# Minibinder substitutions against a thioredoxin domain-containing protein from Portibacter

Target sequence: MSIYYMKTILYLFLITLISFGCTSSKDTAQKRSPKPKVQKIDKMDFHHNEKTTLTQVVDHAIAGNKLVFVDIYTDWCTPCKLMDQDVFSDDEMTKYMKANFVNYKVDGEKHNGPNLGVMYGVAGFPTLLILDQKGRVLERHDGALYQSGLRDMAARALSKASL

Starting minibinder: NELSEEEKFVLKAGREIGRAIKDPKKVKKLAKKIAEEARKKEFQITPRLFKKFIREILKEAKKVDPKIGRKARKRLKSFLQI

Here is the predicted structure of the unmutated complex.
Amino acid sequence: MSIYYMKTILYLFLITLISFGCTSSKDTAQKRSPKPKVQKIDKMDFHHNEKTTLTQVVDHAIAGNKLVFVDIYTDWCTPCKLMDQDVFSDDEMTKYMKANFVNYKVDGEKHNGPNLGVMYGVAGFPTLLILDQKGRVLERHDGALYQSGLRDMAARALSKASL
Amino acid sequence: NELSEEEKFVLKAGREIGRAIKDPKKVKKLAKKIAEEARKKEFQITPRLFKKFIREILKEAKKVDPKIGRKARKRLKSFLQI
């Protein structure tokens, strides 16, 4: 069986399964474009998919009585870098997110990233997810969010989980 | 003791795909049908259900073609890493 036959089957099969439980949200991308240099301070206390699986992150969320926030990115994604610079560096936002979520950073092209991309139907970057303690999607946003957009997404997810 | 509706659905879907593993056109057709039915039933994927689905595909595909590409089997198994 040829390599292309195998890849085509897996790819087409898994793309179609993307709609298996996909929850869509409005595509409201907030655009703010300051261009300062990137700072590498991890104020979100992100787990990274280089060392940590989604299963482990969900276990942490159960233990801490939290939800899961997932940022699926790539190294070449400019909007992803802008969120790192402007959103995930903000003291007030990061305190809020750490209080309510176990935060998970996923390189969509490395480690388990391609598998998670298949499972959750990732078509572009960044893809932002908030998951319950079973890994079900409570909220999804395709594209970057700024502080107010992320806060609204988080608040909706927390409201759904408390019900 | 009892499988959820989502578990029953995922296991059945995995068996159907695994049995068709040698026919890419049939796999594509089944995948579309399965996705549409899951949408109608409002089933969501979870890590647990995804693993059950992949394991069932692998189990049935091995029955249909024990020699179907070692690369294909390894790639399917790799989806358990999430």

Every structure and binding outcome here is predicted from modelled complexes, not measured.

## Trial 1: F53L+Q81R

Think of F53L+Q81R as neutral for predicted binding. In helix 3, L53 gives up the phenylalanine's contact with target F13, and the binder repositions. R81 keeps the backbone hydrogen bond to target N115, which needs no particular side chain. The starting design remains the parent.

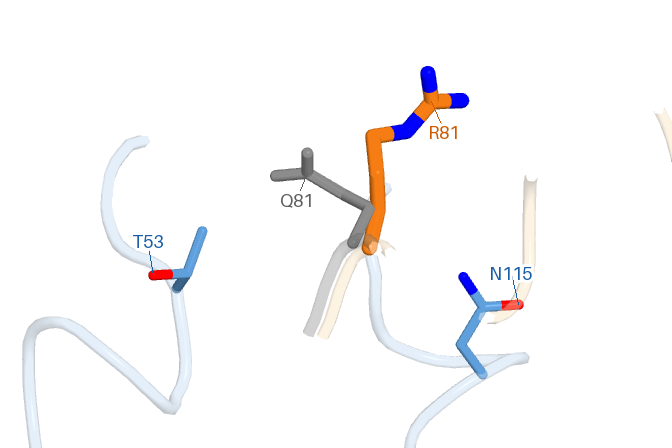
Q81R near target T53 and N115, with the old side chain gray, the new one orange and target residues blue. Dashes in these pictures mark polar contacts in a single prediction; a bond that most other predictions lack is treated as absent in the text.

## Trial 2: I45P+P47V

The predicted outcome for I45P+P47V, compared with the parent, is a gain. Loop residue P45 still rests against target F20 and M119. V47, in helix 3, keeps target L54, leaves M119 and G135, and forms a backbone-to-backbone hydrogen bond with K134. Unlike proline, valine has an amide hydrogen to donate, which may explain that bond.

In helix 4, R75 and S78 gain hydrogen bonds to target N115 while Q81 loses its own. Neither substitution can take sole credit, and both carry forward in the new parent.

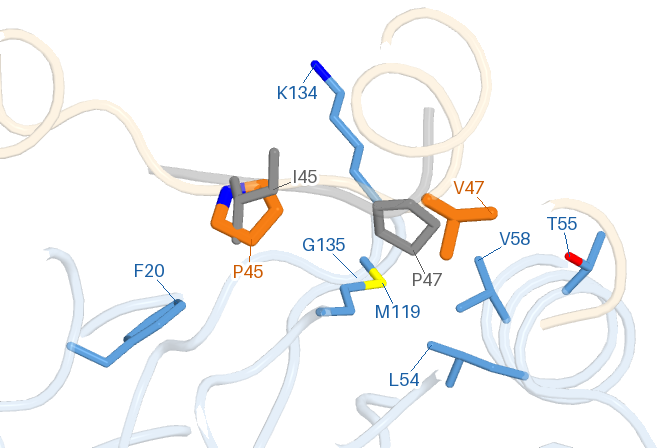
I45P+P47V with target F20, L54, M119 and K134.

## Trial 3: Q44L+P45F+S78M

If Q44L+P45F+S78M is tested, it should bind far more weakly than the parent. No reliable binding arrangement emerges. In the parent, Q44 hydrogen-bonds to the target V137 backbone, P45 meets target F20 and M119, and S78 bonds to target N115. Replacing two polar side chains with hydrophobic ones and enlarging a third could disturb all these sites.

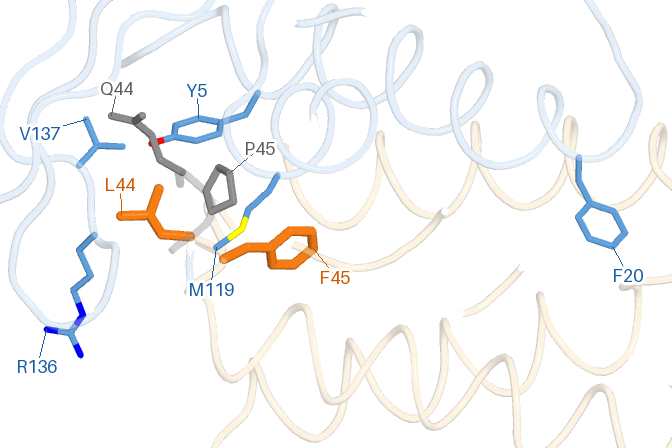
Q44L+P45F with target F20, M119, R136 and V137.

## Trial 4: I21M+K28R

The way I see it, I21M+K28R is a non-event for predicted binding. The binder moves, position 21 lets go of target Y5 and T8, position 28 leaves target Y11, and binder F53 leaves target L12. These contacts near the target's N-terminus seem dispensable.

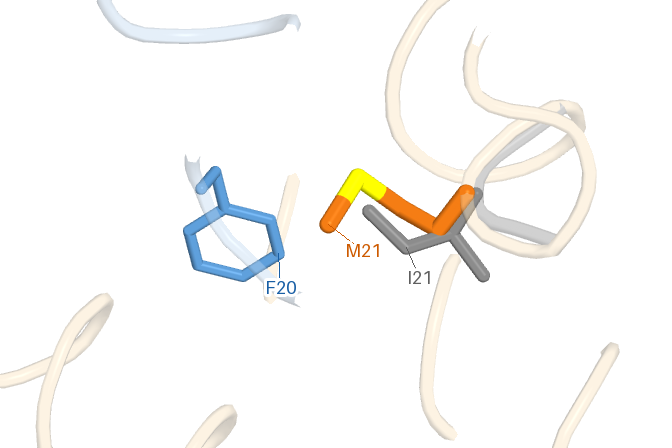
I21M near target F20, with the old binder laid onto the new pose.

## Trial 5: E36S+V47T+S78D

Carrying E36S+V47T+S78D, the binder is predicted to grip much more weakly than the parent. Position 36 has no stable contact either way, and T47 preserves valine's contacts. D78 retains only its backbone bond to target N115. As the binder shifts, R75 loses its N115 bond and Q44 its packing with target R136, although Q81 regains N115. I suspect the aspartate, but it isn't isolated.

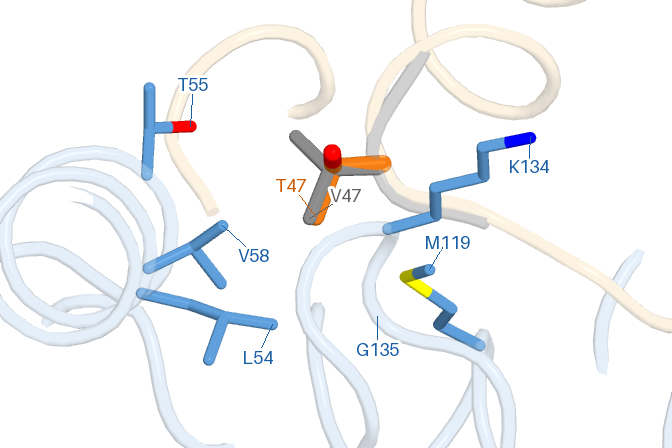
V47T with target L54, M119 and K134.

## Trial 6: A35V+P45M+F50V

Modelled binding suffers with A35V+P45M+F50V. V35 swaps target I15 and I18 for M6, I9 and L10, while M45 leaves target F20 and M119 for I9. The smaller V50 still reaches M119, but binder I82 loses target L116. Thinner coverage of the hydrophobic L116/M119 patch is a plausible cause.

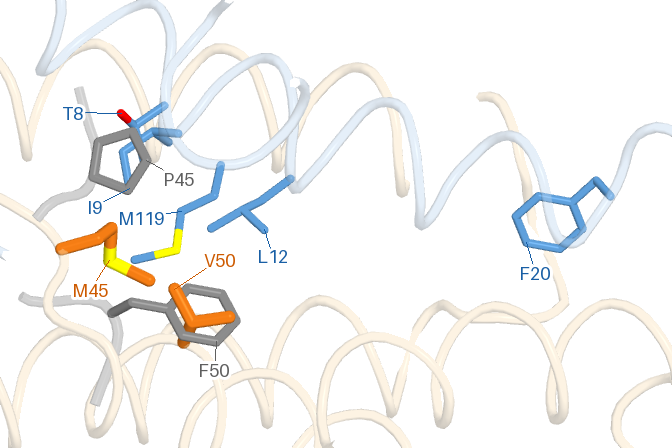
P45M+F50V with target I9, F20 and M119.

## Trial 7: K22L+I82L

Think of K22L+I82L as a large downgrade to predicted binding. L22 moves from target Y4 to Y5. At the binder's C-terminus, L82 keeps target L54, L116 and M119 but loses the N112 hydrogen bond and the packing against N115. R75 and S78 each drop a bond to N115, while Q81 gains one. Leucine differs from isoleucine only in branching, so shape may matter here.

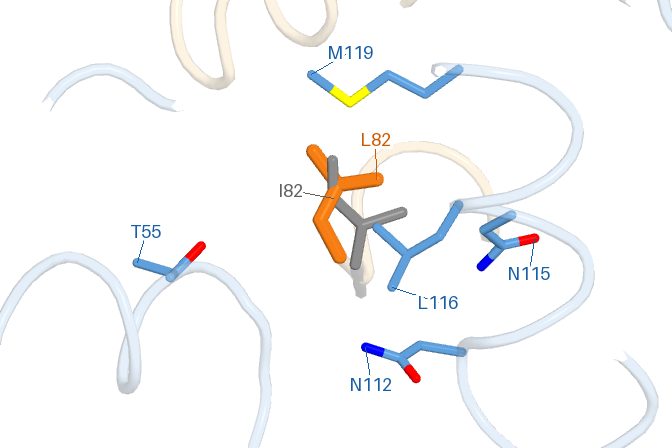
I82L with target N112, N115, L116 and M119.

## Trial 8: P45K+D65E

Against the parent, the computed outcome for P45K+D65E is a heavy loss. The model cannot place the binder with confidence. D65 only grazes target Y5 in the parent and keeps its charge, so the likelier culprit is lysine replacing a proline that sits against hydrophobic target F20 and M119.

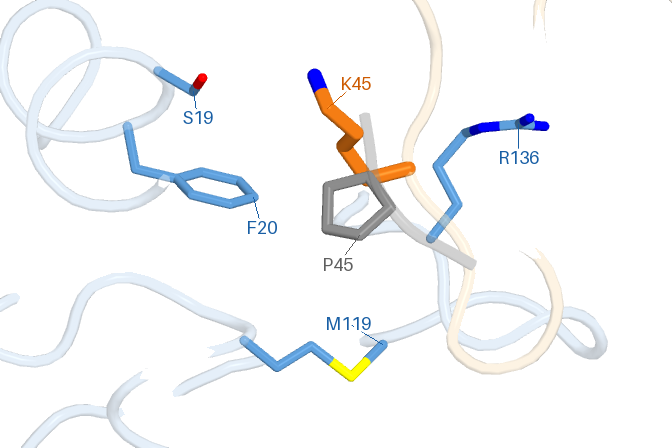
P45K near target F20 and M119, with the variant laid onto the parent's pose.

## Trial 9: K22I+R39W

K22I+R39W should come out level with the parent in predicted binding. I22 loses target Y4, and position 39 trades a glancing contact with target I18 for one with M1 as the binder shifts. Even a tryptophan finds little to hold here.

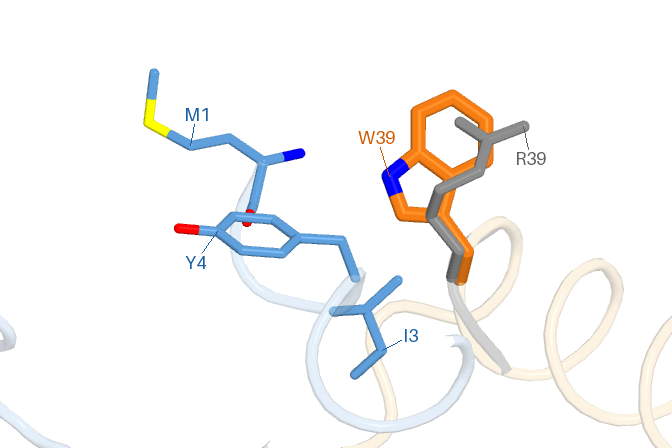
R39W near target M1, I3 and Y4, with the old binder laid onto the new pose.

## Trial 10: A35G+R39L+I82Q

I read A35G+R39L+I82Q as a major loss for predicted binding. The complex has no dependable geometry. Glycine removes the methyl group that meets target I15 and I18 and may loosen helix 2, while R39 has little contact to lose. Glutamine at 82 is probably ill-suited to hydrophobic target L116 and M119.

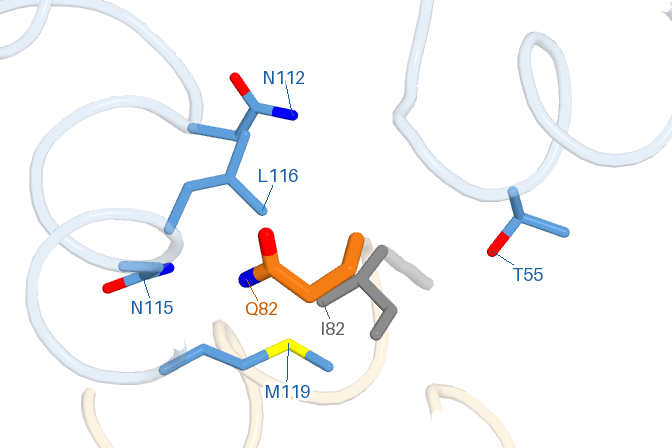
I82Q with target N112, L116 and M119.

## Trial 11: A35F+I54L

With A35F+I54L, the modelled interaction is far weaker than the parent's. F35 exchanges target I15 and I18 for L10, and binder L54 brushes target F13 instead of L12. The rearranged binder picks up contacts with target Y120, V118 and N115, but R75 and S78 each lose an N115 bond. The bulky ring may push it out of register.

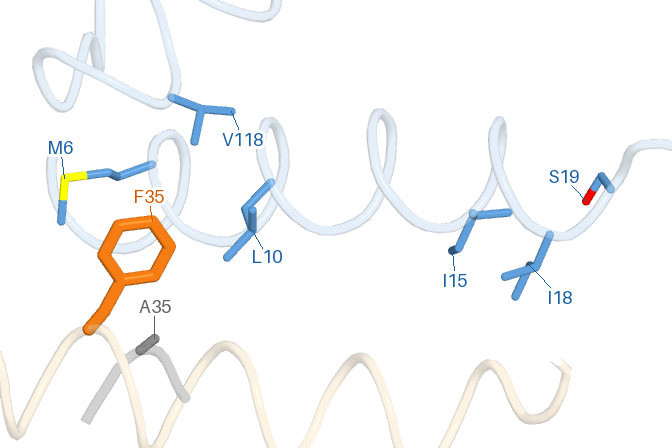
A35F with target L10, I15 and I18.

## Trial 12: A31V+R75L

A31V+R75L hurts computed binding. V31 keeps target I15 and trades Y11 for L12. L75 lies against target M6, I9 and F13, but its side chain cannot hydrogen-bond to N115, and binder S78 loses a bond there too. New contacts with target Y4, T8 and Y11 apparently don't compensate.

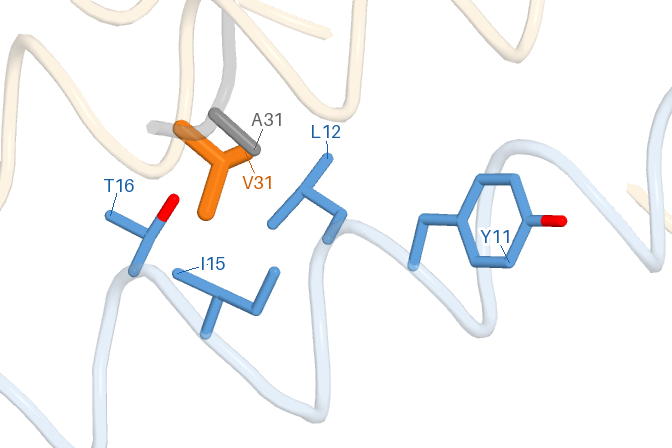
A31V with target Y11, L12 and I15.

## Trial 13: V27A+E36R+D65R

Think of V27A+E36R+D65R as an upgrade to predicted binding. A27 drops valine's contact with target Y11, R65 drops a faint one with Y5, and position 36 stays clear of the target. The binder resettles and becomes more positively charged, but the contacts don't explain the gain. All three substitutions join the new parent.

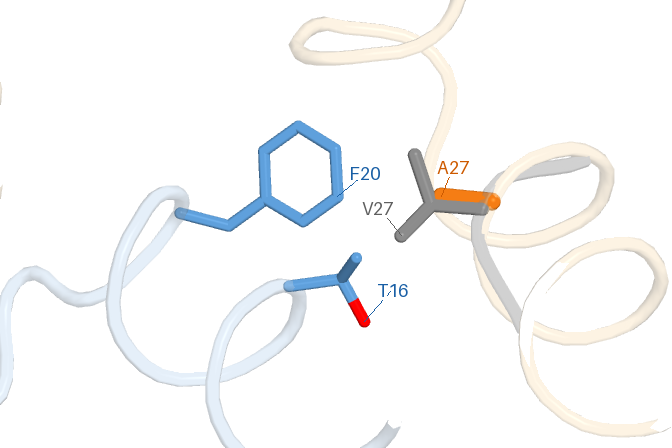
V27A near target T16 and F20, with the old binder laid onto the new pose.

## Trial 14: P24I+R75T

Relative to this parent, the predicted outcome for P24I+R75T is a loss. Position 24 makes no lasting contact before or after. T75 loses arginine's hydrogen bond to target N115, probably because threonine, though polar, is too short to reach.

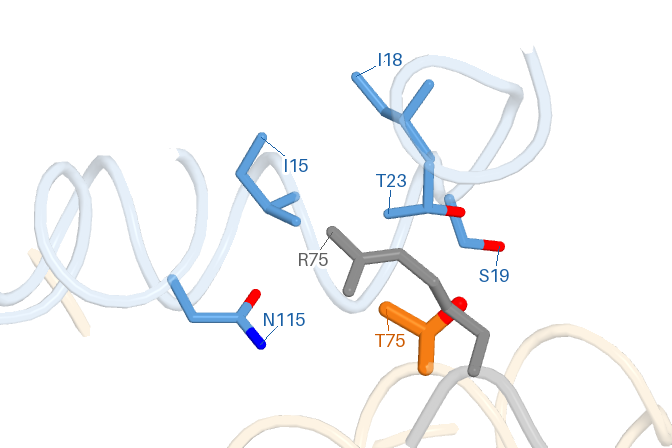
R75T with target I18, S19 and N115.

## Trial 15: D23T+E42D+L76Q

If tested, D23T+E42D+L76Q is expected to bind far worse than the parent. None of the original residues consistently touches the target, though Q76 now meets target F20. Binder R75 and S78 lose all their bonds to target N115, which bonds instead to the F79 and Q81 backbones. L76 may normally help hold helix 4 in place.

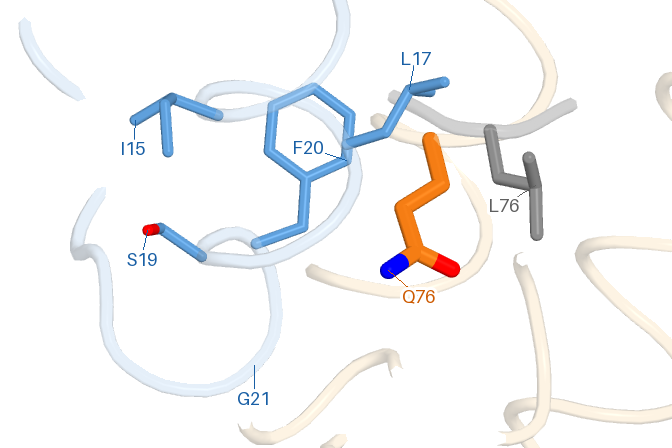
L76Q with target L17, S19 and F20.

## Trial 16: F43Y+Q44M+R75L

To my eye, F43Y+Q44M+R75L is a loss for predicted binding. Position 43 stays off the interface. M44 still leans on target R136 but loses the bond to the V137 backbone, and L75 loses the bond to target N115. Either missing polar link could account for the drop.

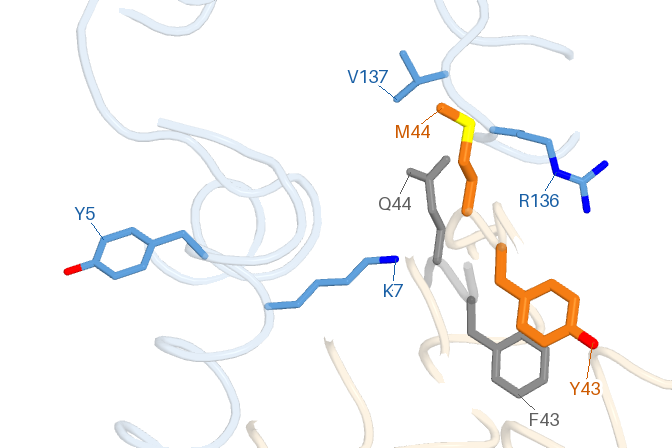
F43Y+Q44M with target R136 and V137.

## Trial 17: D23G+F79N

Carrying D23G+F79N, the binder forms a much weaker predicted interaction than the parent. Position 23 has no regular partner either way. N79 replaces the ring's packing against target N115 and V118 with a backbone bond to N115. Binder R75 and S78 lose their N115 bonds, despite new contacts from I21 and Q81. The ring may be what seats helix 4.

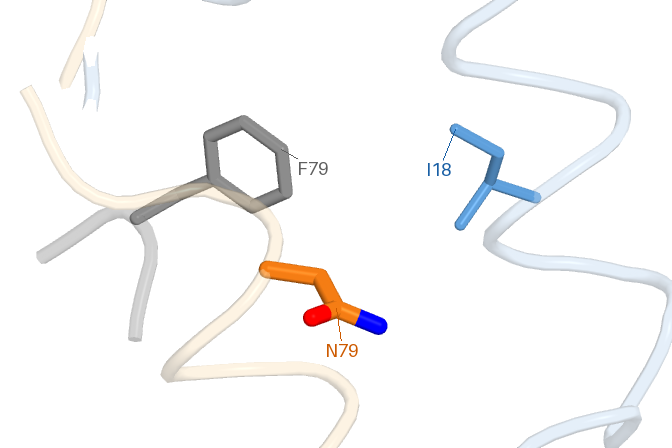
F79N near target I18, with the old binder laid onto the new pose.

## What the predictions favor

The best design comes from trial 13 and carries V27A+E36R+I45P+P47V+D65R. Its predicted binding is far better than the starting design's, and its interface is modelled with confidence.

Final minibinder: NELSEEEKFVLKAGREIGRAIKDPKKAKKLAKKIAREARKKEFQPTVRLFKKFIREILKEAKKVRPKIGRKARKRLKSFLQI

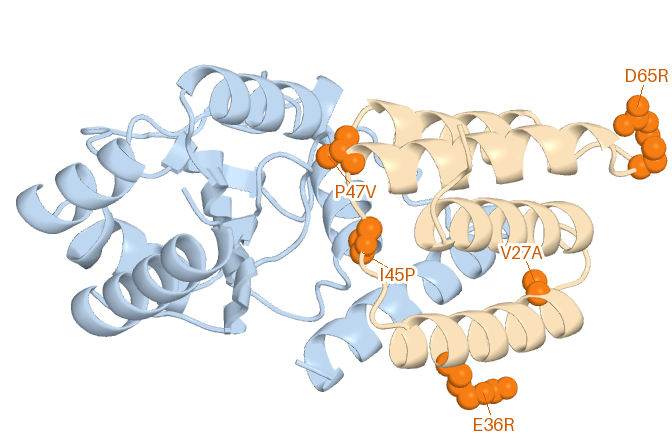
The whole final complex, with the target pale blue, the binder pale orange and side chains that differ from the start as orange spheres.

The predictions favor hydrophobic coverage of target L54, L116, V118 and M119. On the binder, that means compact P45 and V47, aromatic F50 and F79, and beta-branched I82.

Around that patch, they favor hydrogen bonds. Long R75 and small S78 engage target N115, Q44 reaches the target V137 backbone, and K51 meets target T55. The binder backbone contributes too, with V47 bonding to target K134 and I82 to target L54 and N112.

Avoid disrupting the R75/S78 bonds to N115, putting polar side chains at 79 or 82, or replacing P45 with something long or charged. Every variant that changes A35 also fares worse. These substitutions all come in combinations, so individual blame remains an inference. Contacts with the target's N-terminal stretch come and go, and look like a poor foundation for a binder.